# Designing a minibinder for a NIPSNAP domain-containing protein

The target is a NIPSNAP domain-containing protein from Mycobacteriales, possibly a single domain of it.

Target sequence: MADQRIHIVDRVTTEPGRGRAFADAYLSDYVPQAVRTGMTLDRVLVSPPVWLEDDGNTVTAIWTVSGHEQWWQTAIARRFDAGFADFWDRVEPMVAQRSRSMAATAESVEDLCRV

Starting binder: MTDEEYDEASRKFLIKLVKEAKDHISDKEYKKLEKALKKNIEKWSRKKIISIGLLVQRIVEAGENLYEAVLKLMLKN

A model of the two together, with the target as the first chain:
Amino acid sequence: MADQRIHIVDRVTTEPGRGRAFADAYLSDYVPQAVRTGMTLDRVLVSPPVWLEDDGNTVTAIWTVSGHEQWWQTAIARRFDAGFADFWDRVEPMVAQRSRSMAATAESVEDLCRV
Amino acid sequence: MTDEEYDEASRKFLIKLVKEAKDHISDKEYKKLEKALKKNIEKWSRKKIISIGLLVQRIVEAGENLYEAVLKLMLKN
């Protein structure tokens, strides 16, 4: 069976001393609404694995969707639901840098690239 | 979400993605995509909207030169 899973990776570098506060907000406010769109949360990682006072932490959230159509559906839900934009606005003072990327396992990439 | 609401949201999202592609292709290329989009978007099936959207996202996210593939798909009956 071809693996059609697409992984969505949020990577957030926080302002100094704000790692714990951001991670708590993400888990309490972002995660429940993202789950309601149909995304599966794999894990949320904190680097380094200690809360820093004088530097920022990197918080990485890894999500899974089950193919291009589910990805499209969740992208629409997130794009047009004010709750997601509201979350990012609220946490903006804690965020130095953020990015989102899409990934797949290397062995499934060719199948996923078919249109 | 109803099928009609989903389809309207899909059209709006595709329009936004094509506008974002402007930063990754020439003005001439963008104008051709915009024209094809405006002419045809109401006629496209859900599957076609998604197929076009996935290619446009690759332009936006990875900077891939997929203009010709996108235009060809937009103009295909």
């Amino acid at each position: 069976m071809a693996d059609q899973r697409i992984h969505i990776v949020d990577r957030v570098t926080t302002e100094p001393g704000r790692g714990r506060a951001f991670a708590d907000a993400y888990l309490s406010d972002y995660v429940p609404q993202a789950v309601r769109t149909g995304m599966t949360l794999d894990r949320v990682l904190v680097s380094p694995p200690v809360w820093l006072e004088d530097d920022g932490n990197t918080v990485t959230a890894i999500w899974t969707v089950s193919g291009h159509e589910q990805w499209w559906q969740t992208a629409i839900a997130r794009r047009f639901d004010a709750g997601f934009a509201d979350f990012w606005d609220r946490v903006e003072p804690m965020v130095a840098q953020r990015s989102r990327s899409m990934a797949a396992t290397a062995e499934s990439v060719e199948d996923l690239c078919r249109v | 979400m109803t099928d009609e609401e989903y389809d309207e949201a899909s059209r709006k999202f595709l329009i936004k993605l094509v506008k974002e592609a402007k930063d990754h292709i020439s003005d001439k290329e963008y104008k051709k995509l915009e024209k094809a989009l405006k002419k045809n978007i109401e006629k496209w099936s859900r599957k076609k909207i998604i197929s076009i959207g996935l290619l446009v996202q690759r332009i936006v996210e990875a900077g891939e030169n997929l203009y010709e593939a996108v235009l060809k798909l937009m103009l295909k009956n």

All structures and binding outcomes here are computed predictions, not measurements.

## Round 1

Q: Binder Tyr6, in helix 1, rests against target Gln73 and Ile76. What does replacing Tyr6 with Leu do?

A: The rank hardly moves, so the starting binder remains the current lead. Leu6 keeps Gln73 but loses Ile76, suggesting that this contact is dispensable.

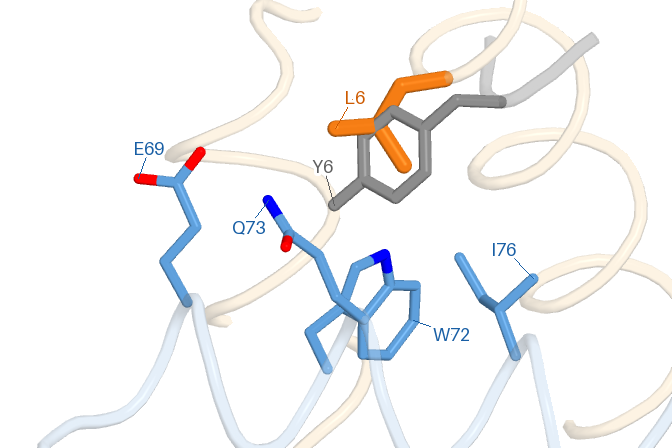
Tyr6 to Leu, with the old side chain gray, the new one orange, and target Glu69, Trp72, Gln73 and Ile76 blue. Here and below, any dashes link polar atoms that lie close in one sampled model; a bond that most other predictions lack is treated as absent in the text.

## Round 2

Q: In binder helix 3, Ser51 contacts target Val115 and Glu61 grazes target Arg100. How do Ser51 to Leu and Glu61 to Asp fare together?

A: The variant ranks about level and is set aside. Its pose is uncertain, so contacts offer no explanation.

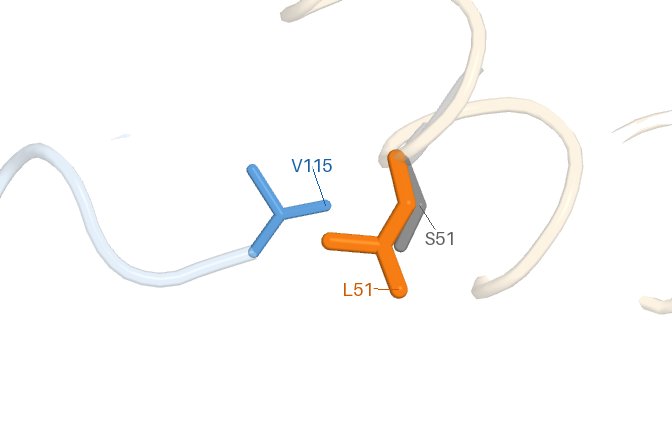
Ser51 to Leu near target Val115, overlaid on the earlier design's pose.

## Round 3

Q: Binder Ala9 (helix 1) brushes target Ile76 and Phe80, while binder Ile49 (helix 3) meets target Trp72. What follows from Ala9 to Trp and Ile49 to Trp?

A: Binding is less likely, by the model, and both are dropped. No reliable pose emerges; either large ring might crowd the interface.

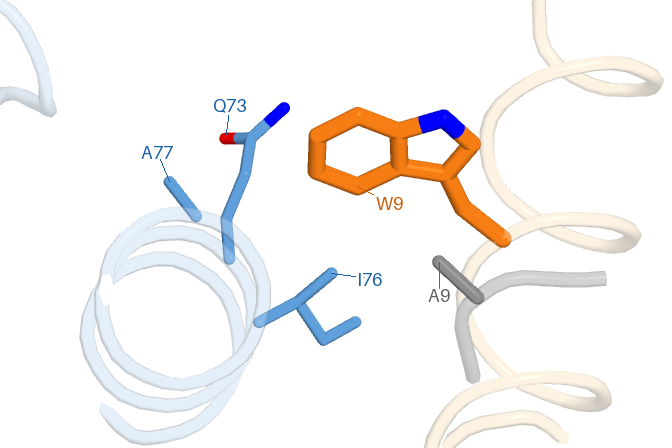
Ala9 to Trp, with target Gln73, Ile76 and Ala77.

## Round 4

Q: Binder Ala9 lies near target Ile76 and Phe80, and binder Ile50 (helix 3) contacts target Glu69 and Trp72. What about Ala9 to Ser with Ile50 to Leu?

A: The pair ranks lower and is discarded. Its placement is unclear, but added polarity at 9 or altered branching at 50 could be responsible.

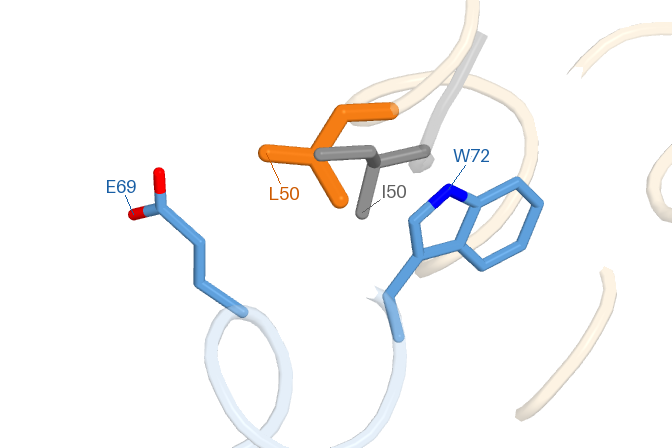
Ile50 to Leu, with target Glu69 and Trp72.

## Round 5

Q: Binder Ser10 (helix 1) sits against target Trp72 and hydrogen-bonds to it, while binder Gly53 (helix 3) just reaches the same residue. How does Ser10 to Val with Gly53 to Ile compare?

A: It ranks lower, and the current lead stands. The pose is unresolved, though valine lacks serine's hydroxyl and isoleucine may need more room than is available.

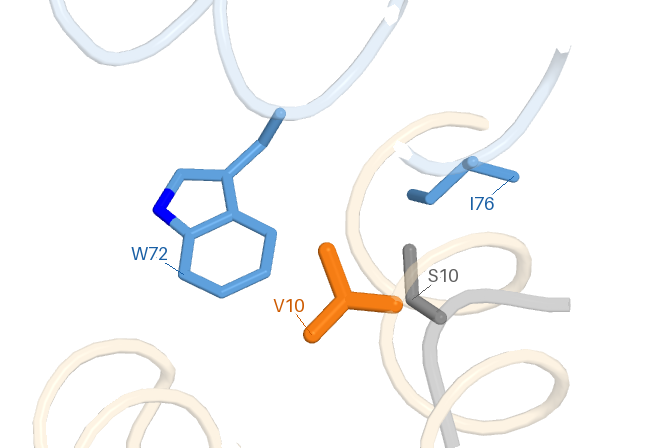
Ser10 to Val, with target Trp72 and Ile76.

## Round 6

Q: Binder Phe13 (helix 1) contacts target Trp72, Ala75, Ile76 and Arg79, and binder Arg58 (helix 3) grazes target Cys113. What do Phe13 to Glu and Arg58 to Tyr do?

A: The variant is more likely to bind, by the model, and becomes the current lead. Glu13 loses Ala75 but forms a salt bridge with Arg79, while Tyr58 lies against target strand residues Ser101 and Met102. Binder Gln57 also gains a hydrogen bond to target Trp71. Either charge pairing or strand packing could explain the gain.

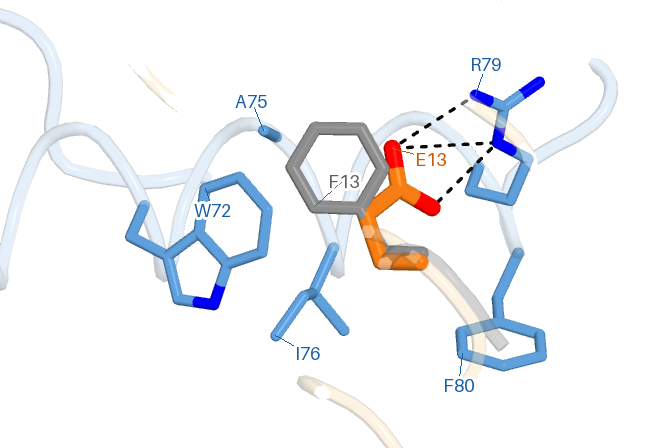
Phe13 to Glu, with target Trp72, Ile76 and Arg79.

## Round 7

Q: Binder Glu20, in helix 1, forms a salt bridge with target Arg79. What is the effect of Glu20 to Asn?

A: The design ranks lower, so Glu20 stays. There is no dependable pose, but neutral asparagine cannot form that salt bridge, which is the probable cost.

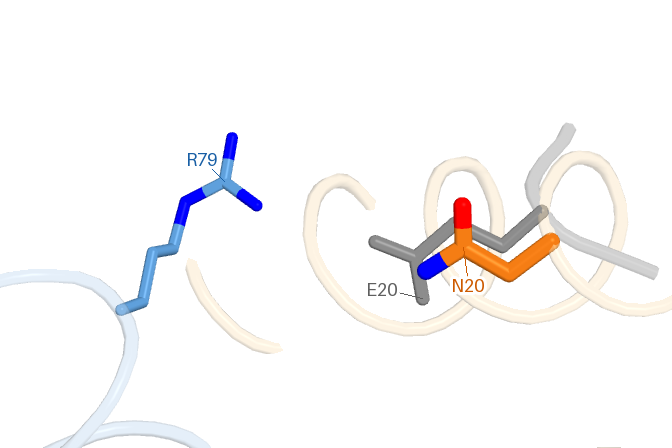
Glu20 to Asn, with target Arg79.

## Round 8

Q: Binder Leu17 (helix 1) touches target Trp72. Binder Glu61 now pairs with target Arg78 and meets target Arg100 through packing and a backbone hydrogen bond. How do Leu17 to Pro and Glu61 to Arg fare?

A: They rank far lower and are rejected. The pose is uncertain; proline may disrupt helix 1, and Arg61 may repel the target's arginines.

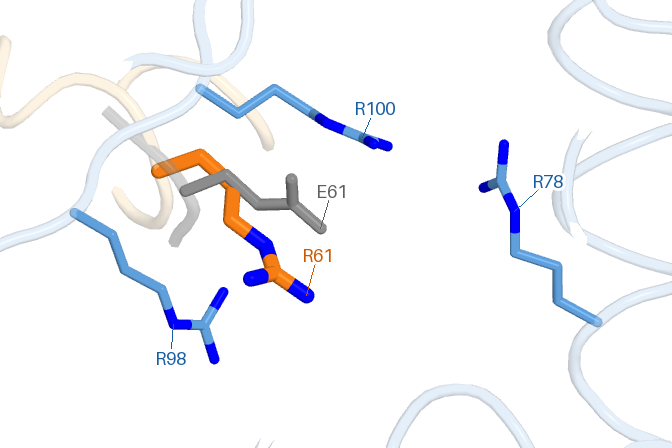
Glu61 to Arg, with target Arg78, Arg98 and Arg100.

## Round 9

Q: Binder Glu13 contacts target Trp72 and Ile76 and pairs with Arg79. What happens on reverting Glu13 to Phe?

A: The rank is much the same, and Glu13 is retained. Phe13 trades the salt bridge for packing against target Ala75 and Phe80. This variant differs from the start only by Tyr58, which points to that residue as the main contributor in round 6.

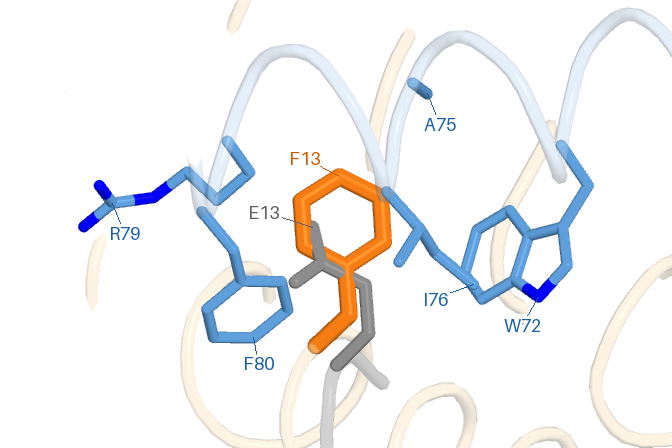
Glu13 to Phe, with target Trp72, Ala75, Arg79 and Phe80.

## Round 10

Q: Binder Ser10 still nestles against target Trp72 and hydrogen-bonds to it. What does Ser10 to Ile do alone?

A: By the model, binding becomes far less likely, so Ser10 stays. No trustworthy pose results, but this and round 5 suggest that the site needs a small side chain, a hydroxyl, or both.

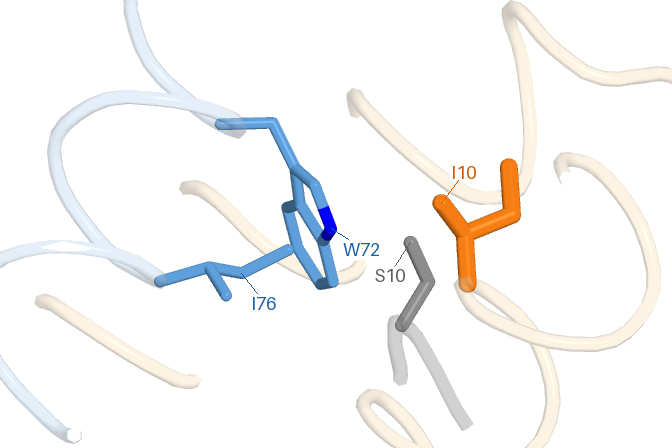
Ser10 to Ile, with target Trp72 and Ile76.

## Round 11

Q: Binder Ser51 now lacks a consistent target contact, and binder Tyr58 rests on target Ser101 and Met102. What comes of Ser51 to Leu with Tyr58 to Gln?

A: The pair ranks higher and is carried forward. Leu51 packs against target Cys113 and Val115, while Gln58 keeps tyrosine's partners and hydrogen-bonds to the Met102 backbone. Binder Lys47 gains a hydrogen bond to the backbone of target Leu112. Either replacement may help anchor helix 3, although Leu51 brought no gain alongside Asp61 in round 2.

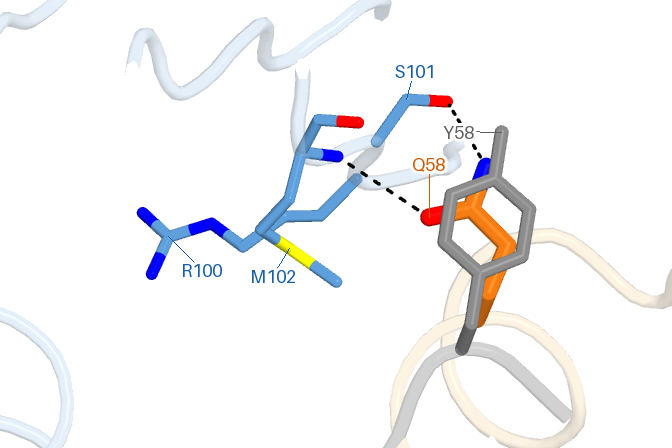
Tyr58 to Gln, with target Arg100, Ser101 and Met102.

## Round 12

Q: In binder helix 1, Leu14 skims target Trp72 and Leu17 packs against it. How do Leu14 to Phe and Leu17 to Val compare?

A: They rank lower, and both leucines remain. Phe14 settles against Trp72, but Val17 scarcely reaches it, and binder Ser10 and Ile49 lose their packing there. The new contact may not repay that disturbance.

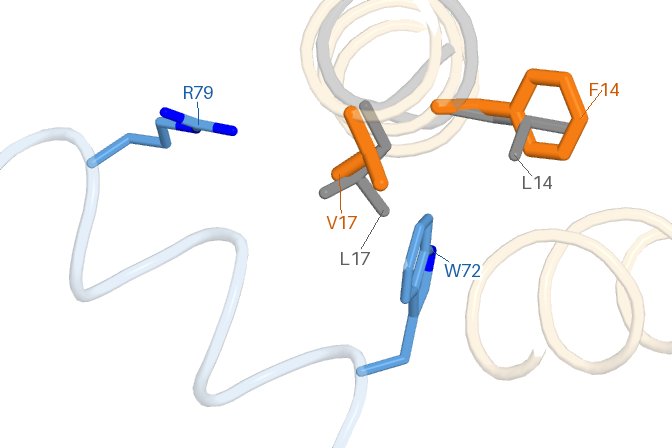
Leu14 to Phe and Leu17 to Val, with target Trp72 and Arg79.

## Round 13

Q: Binder Ala9 makes only glancing contact with target Ile76. What does Ala9 to Leu do?

A: It makes binding more likely, by the model, and joins the current lead. Leu9 and binder Glu13 both now reach target Phe80. Covering this hydrophobic ring probably outweighs packing lost elsewhere, including that of binder Leu17 on target Trp72.

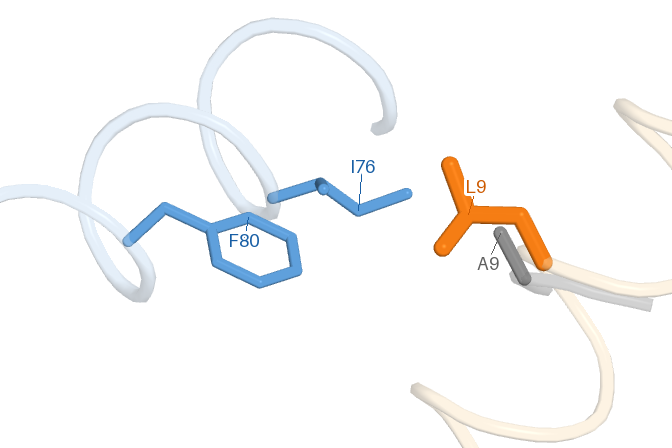
Ala9 to Leu, with target Ile76 and Phe80.

## Round 14

Q: In binder helix 3, Gln57 contacts target Trp71 and Met102, and Glu61 meets target Arg100 through packing and a backbone hydrogen bond. What about Gln57 to Tyr with Glu61 to Asp?

A: The variant ranks lower and is dropped. Both positions keep their partners, so the contacts do not explain the decline.

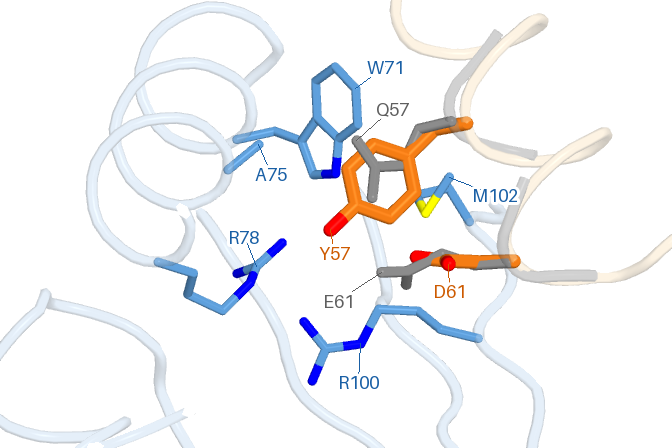
Gln57 to Tyr and Glu61 to Asp, with target Trp71, Arg100 and Met102.

## Round 15

Q: Binder Glu13 touches target Trp72, Ile76 and Phe80 and pairs with Arg79, while binder Glu61 adjoins target Arg100. How does Glu13 to Phe with Glu61 to Asp fare?

A: Binding is about as likely, by the model, leaving the current lead unchanged. Asp61 keeps the Arg100 contacts, and Phe13 covers target Trp72, Ala75, Ile76 and Arg79. Packing again seems to offset the missing salt bridge.

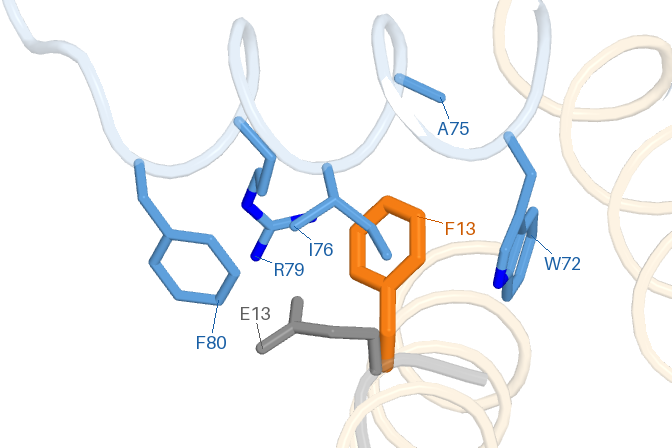
Glu13 to Phe, with target Trp72, Ala75, Ile76 and Arg79.

## Round 16

Q: Binder Leu9 contacts target Phe80. Binder Lys47 (helix 3) lies against target His68 and Arg114 and hydrogen-bonds to the target backbone at Asp111, Leu112 and Arg114. What do Leu9 to Met and Lys47 to His do?

A: The design ranks far lower, and neither is kept. Met9 loses Phe80. His47 gains a hydrogen bond to His68, loses the one to Asp111, and shifts its packing from Arg114 to target Val115. Uncovering Phe80 or losing lysine's reach and charge could each contribute.

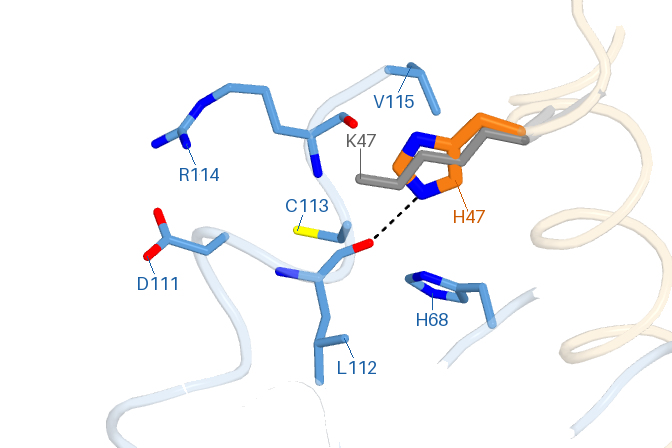
Lys47 to His, with target His68, Asp111, Leu112, Arg114 and Val115.

## Round 17

Q: Binder Glu61 packs against target Arg100 and shares a backbone hydrogen bond with it, while neighbouring binder Ala62 brushes target Ser99 and Arg100. What results from Glu61 to Asp with Ala62 to Ser?

A: The pair ranks higher and becomes the current lead. Both positions keep their contacts, and binder Gln58 loses its packing on target Met102, so the contacts leave the gain unexplained. Earlier pairs containing Asp61 brought no improvement, hinting at Ser62 or the combination, but neither replacement is tested alone.

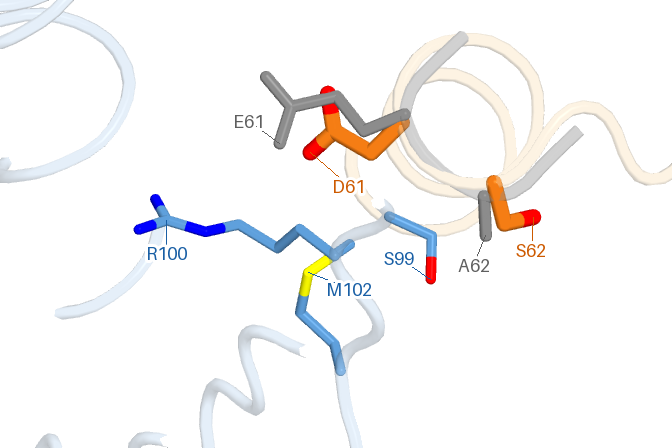
Glu61 to Asp and Ala62 to Ser, with target Ser99, Arg100 and Met102.

## What the predictions favor

The round 17 design is the best overall, ranking far higher than the start, with a confidently predicted interface. It carries Ala9 to Leu, Phe13 to Glu, Ser51 to Leu, Arg58 to Gln, Glu61 to Asp and Ala62 to Ser.

Final binder: MTDEEYDELSRKELIKLVKEAKDHISDKEYKKLEKALKKNIEKWSRKKIILIGLLVQQIVDSGENLYEAVLKLMLKN

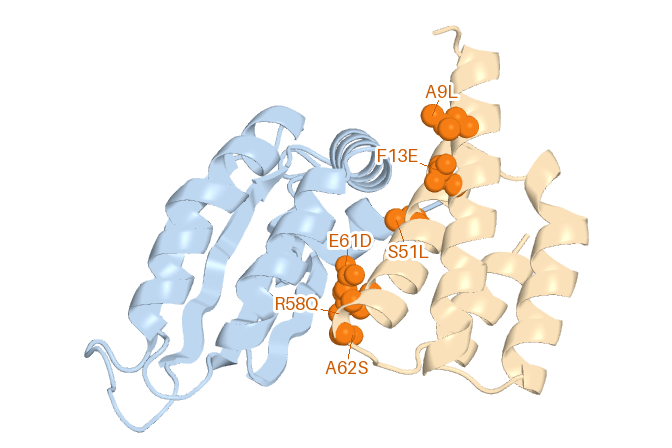
The final complex, with the target pale blue, the binder pale orange, and side chains that differ from the start as orange spheres.

On binder helix 1, the predictions favor leucine at 9 against target Phe80, a small hydrogen-bonding serine at 10 beside target Trp72, and an acidic residue at 20 for target Arg79. Position 13 accepts either glutamate's salt bridge or phenylalanine's packing.

On binder helix 3, the favored design reaches the target backbone with long polar side chains, Lys47 and Gln58. Its hydrophobic Ile50 and Leu54, along with Gln57, cover the patch around target Trp71, while its Leu51 meets target Cys113 and Val115. Binder Asp61 and Ser62 are favored as a pair beside target Arg100.

The clearest things to avoid are isoleucine at binder position 10 and loss of the charge at 20. Proline within helix 1, arginine at 61, histidine at 47 and bulky aromatics at 9, 14, 49 or 57 also appear in lower-ranking designs, though always alongside another replacement.